# Binder edits against a VOC domain-containing protein

The target was a VOC domain-containing protein from Pseudomonadota.

Target sequence: MISHTFLGTNAPDRAAAFYAPIMDALGWRRRHSETSTHLVIWNPAATTRPLFVLGWPFDGEAADPGNGGMVALLASDRATVDRVHEIAIAGGARCEGKPGLRPRYHANYYGAYFRDLDGNKLCIVCHQPAEHA

Starting binder sequence: GVTVTVPLEKNLKESERLDLKKVRLTDADGKPLKPVLAILLPRPAPDLPDDERSLTVYAAYADPKDGRDETVKAEVVVPADAKSVTAPARSLSR

Predicted complex (target, then binder):
């Protein structure tokens, strides 16, 4: 199990506004920390871990997404993948792959990709089959 | 609490980032809050009458007291021909 992920931003308030509706749609809640008030933190509603953390880089330098890094967040169904990608694009994200199947990974891999306002790459993915009516 | 007012386009089929000049946020005392982001989305409602639509609004503002960003959410059902909506919004940050 992953304890937390950390993504860098030199504009934490802007990043918080970008991610809040995404995290709400995924069922994550904003976590308040009295000892780390400079960090923006979410955790899933049902568990205390993993944490999704945004903040200024530790060394105080400009945030850099790096090459090849990505955080993938689970969605409960394919409709949630679609909705989160729409929210992200409306919030200013750069599309890196519209929602859809990627069967090269497995038959039910349904994912969407975007870069946030700091250039960090995100994936939203559901591994379940499509829901029946 | 916070109240949000947003314009409505006739045929919203996807999420929309709203022009902030057209968005109004007010605090519990009726004082204006400065929006920094506003997103309007259709909300799934399969049993909704054809003359209504269900919408979600997300809006963010910088709290004038401490400068921290706050994000609020409103879920509303409005007439399909409504040109705007005003609704109470709940905090996602606190």
């Amino acid at each position: 199990m992953i304890s937390h992920t950390f993504l860098g931003t030199n504009a934490p308030d802007r990043a918080a506004a970008f991610y809040a509706p995404i995290m709400d749609a995924l069922g994550w809640r904003r976590r308040h920390s009295e000892t780390s008030t400079h960090l923006v933190i979410w955790n899933p509603a049902a568990t205390t871990r993993p944490l999704f953390v945004l903040g200024w880089p530790f060394d105080g330098e400009a945030a850099d997404p790096g090459n090849g890094g990505m955080v993938a967040l689970l969605a409960s169904d394919r409709a949630t993948v679609d909705r989160v990608h729409e929210i992200a694009i409306a919030g200013g994200a750069r599309c890196e792959g519209k929602p859809g199947l990627r069967p090269r990974y497995h038959a039910n891999y349904y994912g969407a990709y975007f870069r946030d306002l700091d250039g960090n790459k995100l994936c939203i993915v559901c591994h379940q089959p499509a829901e029946h009516a | 609490g916070v109240t949000v007012t947003v314009p409505l386009e006739k045929n919203l089929k996807e999420s929309e980032r709203l022009d902030l000049k057209k968005v109004r946020l007010t605090d519990a005392d009726g004082k204006p809050l400065k929006p920094v982001l506003a997103i309007l989305l259709p909300r799934p409602a399969p049993d909704l009458p054809d003359d209504e639509r269900s919408l979600t609004v997300y809006a963010a503002y910088a709290d004038p007291k401490d400068g921290r960003d706050e994000t609020v959410k409103a879920e509303v059902v409005v007439p399909a021909d409504a040109k705007s909506v005003t609704a109470p919004a709940r905090s996602l940050s606190r």

All structures and binding effects here were computed, and none was measured.

## Binder loops and strands around the target's helices

Candidate 1 changed binder arginine 17 to methionine, in a loop where the arginine rested against target Ala90. The predicted result was a large loss of binding relative to the start, which remained the running best. The variant could not be placed reliably on the target. Arginine's charged, hydrogen-bonding tip may have supplied something methionine could not.

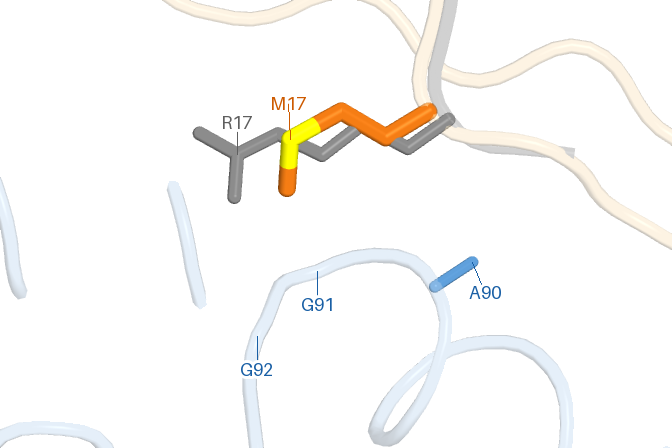
Binder arginine 17 (gray) to methionine (orange), with target Ala90, Gly91 and Gly92 (blue). These views use one predicted model apiece and draw its polar contacts as dashes; the text follows the consensus of the predictions, so the two can differ.

Candidate 2 changed glutamate 70 to arginine, at a site in the binder's fifth strand with no lasting target contact. This binder was predicted to engage the target less tightly than the running best. Arg70 found no steady partner either, although binder Arg68 gained a salt bridge to target Asp13. The contacts did not explain the loss.

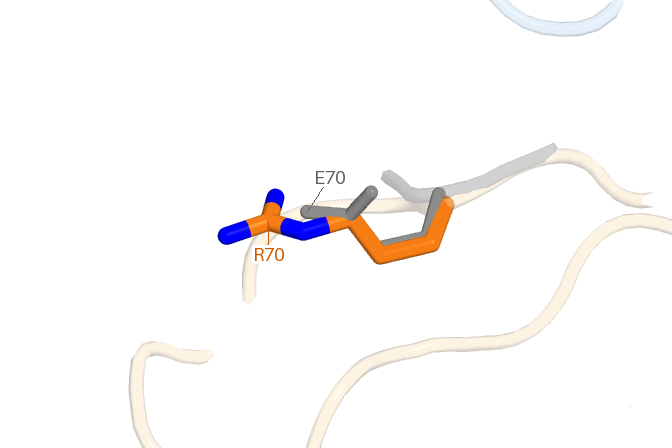
Binder glutamate 70 to arginine, with no target residue near enough to draw.

Candidate 3 combined isoleucine 39 to valine with arginine 90 to tyrosine. The isoleucine, in the third strand, lay against target Ala90, while the loop arginine only grazed target Asp24. The pair seemed highly unfavorable to modelled binding. No dependable complex emerged. The shorter valine may have left a gap in the nonpolar contact, but neither edit was tested alone.

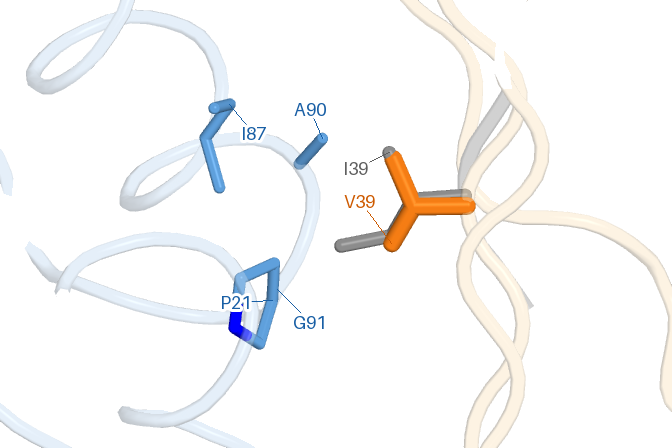
Binder isoleucine 39 to valine, with target Pro21, Ile87, Ala90 and Gly91.

Candidate 4 made two loop edits, glutamate 14 to proline and arginine 94 to asparagine. The glutamate brushed target Glu86, and the arginine touched and hydrogen-bonded to target His32. After these edits the predicted affinity was higher, and both entered the running best. Binder Pro14 settled against Glu86, while Asn94 met His32 with a backbone hydrogen bond. Removing a negative charge near Glu86 may have helped, though the credit could not be divided.

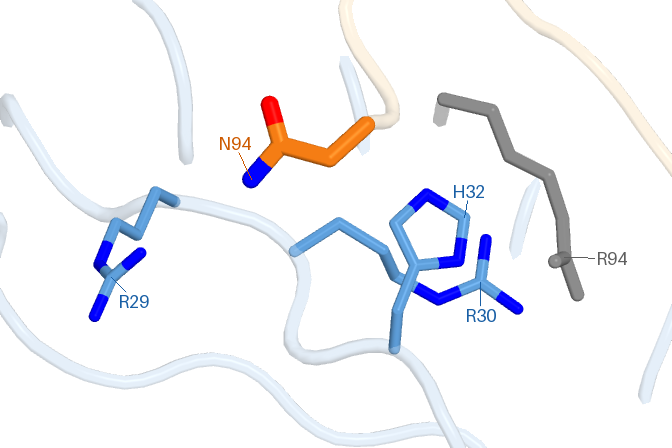
Binder arginine 94 to asparagine, with target Arg29, Arg30 and His32.

Candidate 5 changed glutamate 16 to leucine, at a loop position that scarcely reached target Ala90. Computed binding showed a large loss relative to the running best. The leucine made no lasting contact, and binder Arg17 lost a hydrogen bond to the Ala90 backbone. A greasy side chain without a partner may have unsettled the loop.

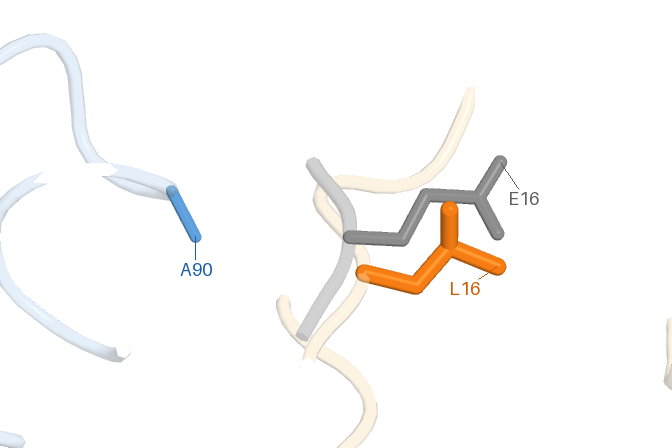
Binder glutamate 16 to leucine, with target Ala90.

Candidate 6 changed alanine 60 to threonine in the fourth strand, where the alanine met target Ala17. This binder was expected to hold the target less tightly than the running best. Thr60 kept that contact. Elsewhere, binder Ser15 gained a hydrogen bond to target Glu86, and binder Arg17 lost its bond to the target's Ala90 backbone. The branched side chain perhaps nudged a close fit out of alignment.

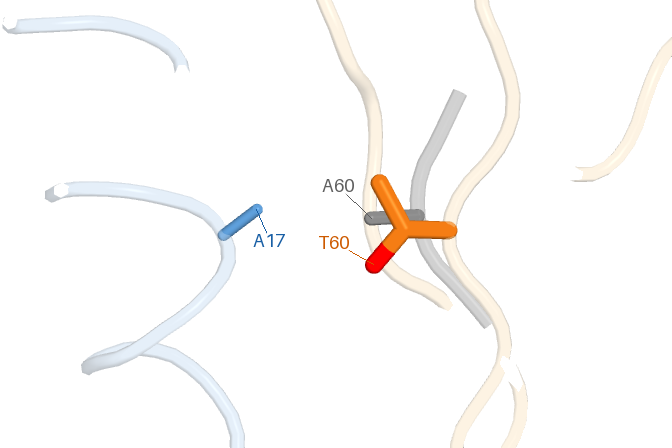
Binder alanine 60 to threonine, with target Ala17.

## The target's Asp24 and the binder's flanking loops

Candidate 7 paired tyrosine 58 to serine with asparagine 94 to tryptophan. The fourth-strand tyrosine lay across target Pro21 and Asp24, hydrogen-bonding to the latter, and the asparagine contacted target His32. Placed in the running best, the edits appeared strongly unfavorable to predicted binding. The binder's position became uncertain. Losing the aromatic ring was a plausible cause, but the bulky tryptophan could also have contributed.

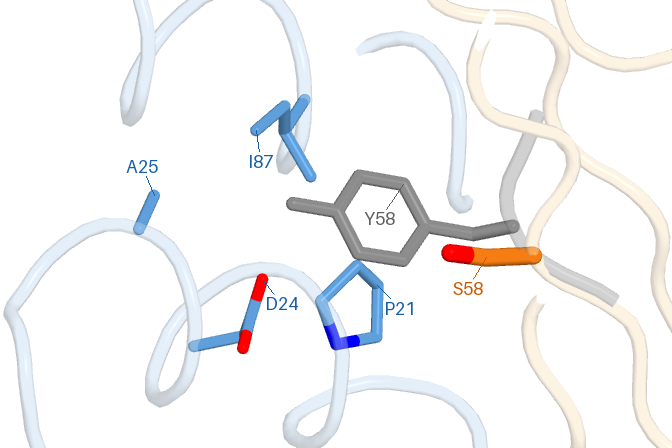
Binder tyrosine 58 to serine, with target Pro21, Asp24, Ala25 and Ile87.

Candidate 8 joined serine 15 to histidine with tyrosine 58 to arginine. The loop serine touched target Glu86 and hydrogen-bonded to its backbone, while the tyrosine covered target Pro21 and Asp24. Afterward, the computed affinity was far lower. No trustworthy arrangement was found, so any attraction between the arginine and Asp24 apparently failed to offset the pair's cost.

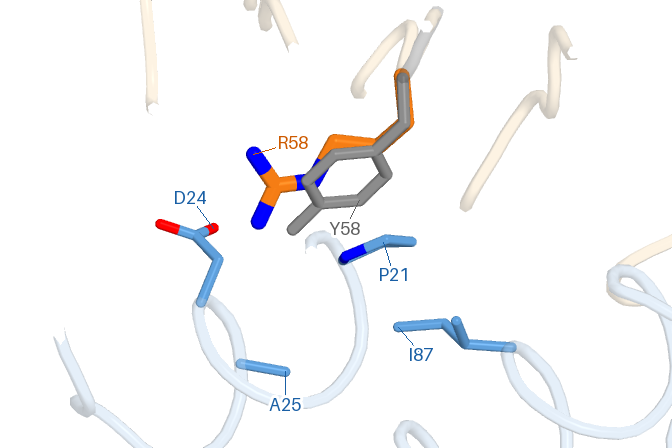
Binder tyrosine 58 to arginine, overlaid on the earlier design's pose, with target Pro21, Asp24, Ala25 and Ile87.

Candidate 9 changed lysine 73 to tyrosine and serine 93 to asparagine. The fifth-strand lysine formed a salt bridge with target Asp24, and the loop serine skimmed target Arg30. The prediction was a large loss of binding against the running best. New contacts could not be assigned with confidence. Removing the positive partner of Asp24 was the likelier cause, although that edit was not isolated.

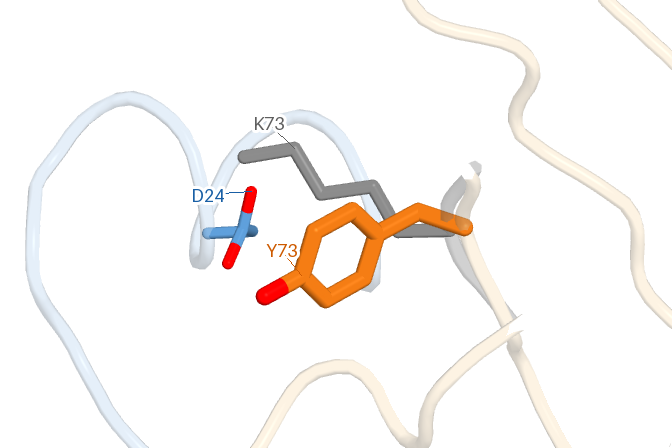
Binder lysine 73 to tyrosine, overlaid on the earlier design's pose, with target Asp24.

Candidate 10 changed asparagine 94 to threonine, replacing the residue that met target His32 through a backbone hydrogen bond. The modelled binder engaged the target less tightly than the running best. Thr94 left His32 and only grazed target Arg30, and binder Arg17 lost its bond to the target's Ala90 backbone. Threonine's branching may have suited this end of the chain poorly.

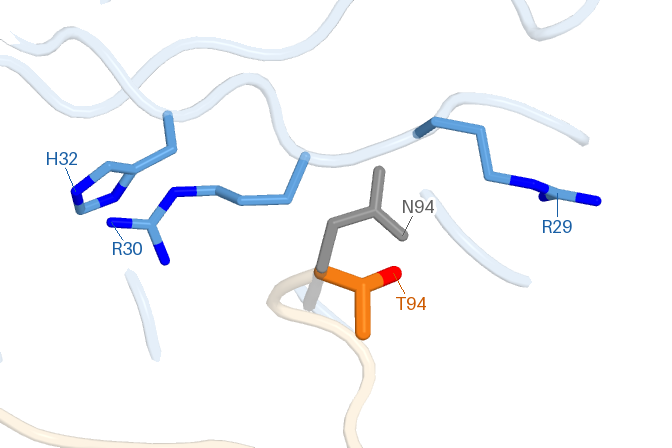
Binder asparagine 94 to threonine, with target Arg29, Arg30 and His32.

Candidate 11 changed serine 15 to histidine alone, at the contact with target Glu86. The edit seemed very unfavorable to predicted binding. No reliable placement remained, suggesting too little room for a ring against this target helix. The histidine could therefore have accounted for candidate 8, leaving the effect of arginine at binder position 58 unresolved.

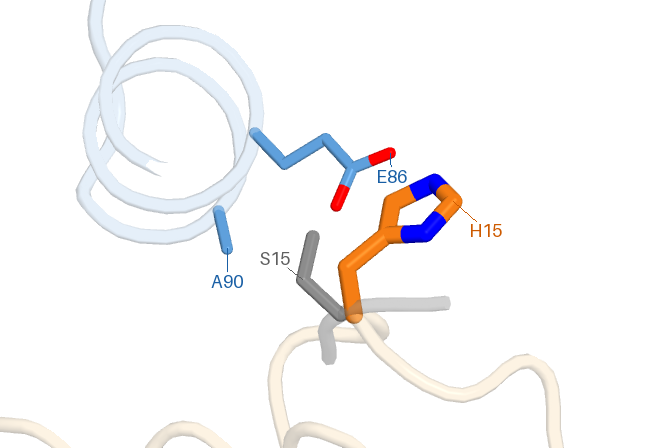
Binder serine 15 to histidine, with target Glu86 and Ala90.

## Along the target's Asp13 and Glu86 helices

Candidate 12 changed aspartate 69 to tyrosine in the fifth strand, where the aspartate sat against target Asp13. After the edit the expected affinity was higher, and Tyr69 joined Pro14 and Asn94 in the running best. The tyrosine contacted target Asp13 and Arg14, with a backbone hydrogen bond to Asp13. It probably relieved repulsion between like charges while covering more surface. Binder Arg17 lost its bond to the target's Ala90 backbone here too, so that bond appeared dispensable.

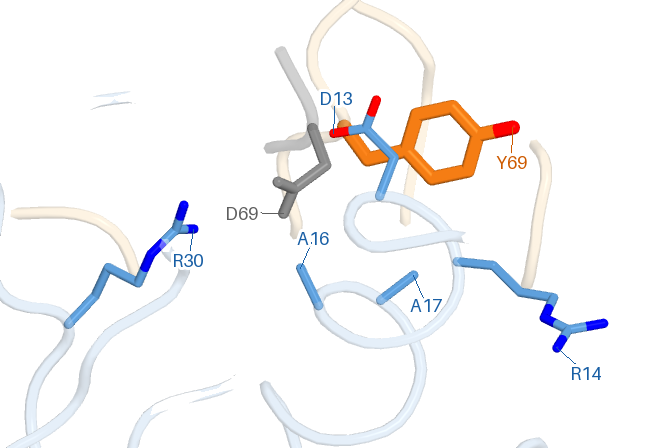
Binder aspartate 69 to tyrosine, with target Asp13, Arg14, Ala16, Ala17 and Arg30.

Candidate 13 changed only tyrosine 58 to aspartate, opposite target Pro21 and Asp24. Modelled binding suffered a large loss relative to the running best. The complex could not be predicted with confidence. Aspartate may have been repelled by Asp24, but the feature shared with the serine and arginine variants was loss of a ring that could cover Pro21 and present a hydroxyl to Asp24.

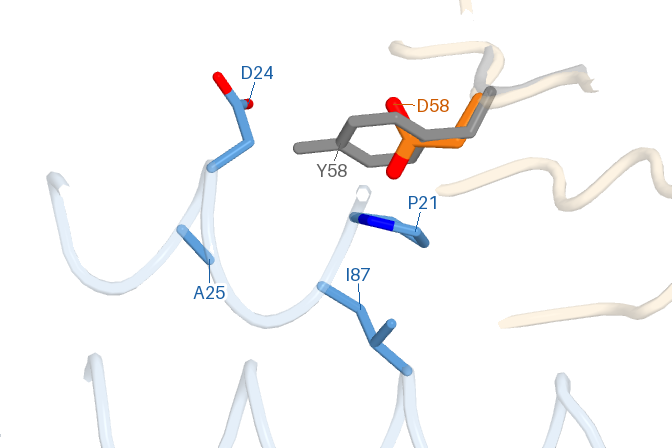
Binder tyrosine 58 to aspartate, overlaid on the earlier design's pose, with target Pro21, Asp24, Ala25 and Ile87.

Candidate 14 changed serine 15 to alanine, where the serine hydrogen-bonded to the backbone of target Glu86. This binder was predicted to engage the target far more tightly, and it became the running best. Ala15 stayed against Glu86 without the hydrogen bond, and binder Pro14 regained contact there. Taken with the histidine result, this suggested that a small side chain and a snug fit mattered more than the polar bond.

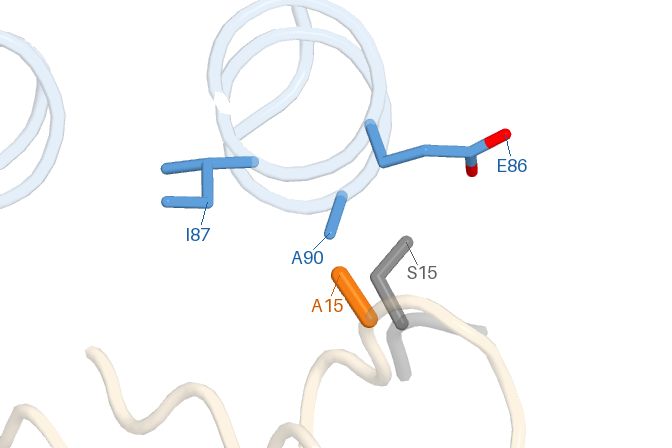
Binder serine 15 to alanine, with target Glu86, Ile87 and Ala90.

Candidate 15 changed tyrosine 69 to arginine, at the contact with target Asp13 and Arg14. In the running best, the edit appeared strongly unfavorable to computed binding. Arg69 touched both residues but lacked the backbone hydrogen bond. Binder Ala60 also parted from target Ala17, and binder Arg68 lost its hydrogen bond to the backbone of target Thr37. With opposite target charges side by side, a neutral ring may have fitted better than either aspartate or arginine.

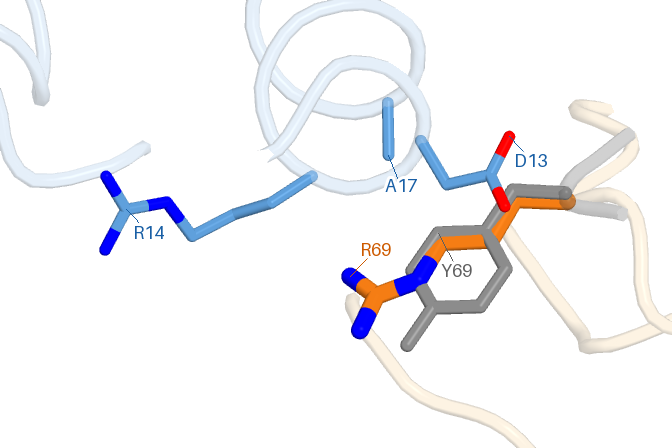
Binder tyrosine 69 to arginine, with target Asp13, Arg14 and Ala17.

Candidate 16 changed leucine 37 to tyrosine in the third strand, where the leucine leaned on target Ala17. After the edit, predicted affinity was lower than that of the running best. Tyr37 touched target Ala17 and Pro21 and hydrogen-bonded to the Ala17 backbone, and binder Thr71 also reached Ala17. However, binder Ala60 lost Ala17, and binder Arg68 lost its bond to target Thr37. The larger ring probably made its contacts at its neighbors' expense.

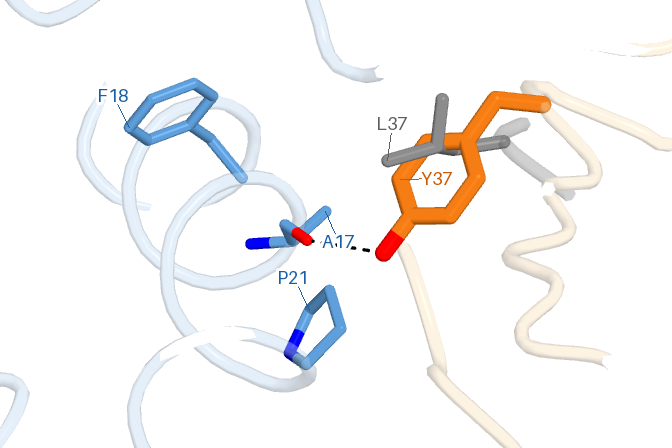
Binder leucine 37 to tyrosine, with target Ala17, Phe18 and Pro21.

## The whole interface

Candidate 14 ranked best overall, with predicted binding far better than the start and a confidently modelled interface. It carried glutamate 14 to proline, serine 15 to alanine, aspartate 69 to tyrosine and arginine 94 to asparagine.

Final binder sequence: GVTVTVPLEKNLKPAERLDLKKVRLTDADGKPLKPVLAILLPRPAPDLPDDERSLTVYAAYADPKDGRYETVKAEVVVPADAKSVTAPARSLSN

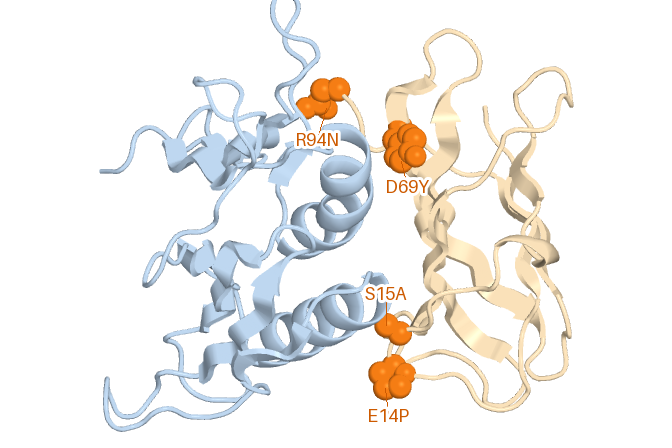
The final complex, with the target pale blue, the binder pale orange and side chains that differ from the start as orange spheres.

Against the target helix bearing Glu86, the predictions favored a compact binder loop with Pro14 and especially the small, nonpolar Ala15, followed by the charged Glu16 and Arg17. Beside it, the binder's aliphatic Ile39 and Leu41 covered target Ala90 and Ile87.

Along the target helix from Asp13 to Asp24, they favored tyrosines at binder positions 58 and 69, a positive Lys73 facing target Asp24, and the nonpolar Leu37 and small Ala60 around target Ala17. Binder Arg68 bridged to target Asp13. Asparagine was preferred to threonine at binder position 94, although it was not among the final contacts.

The predictions disfavored extra bulk at binder positions 15, 37 and 60, either charge at 69, arginine at 70, loss of the ring at 58, and greasy replacements at 16 and 17. Overall, they appeared to reward a close fit more consistently than an added hydrogen bond.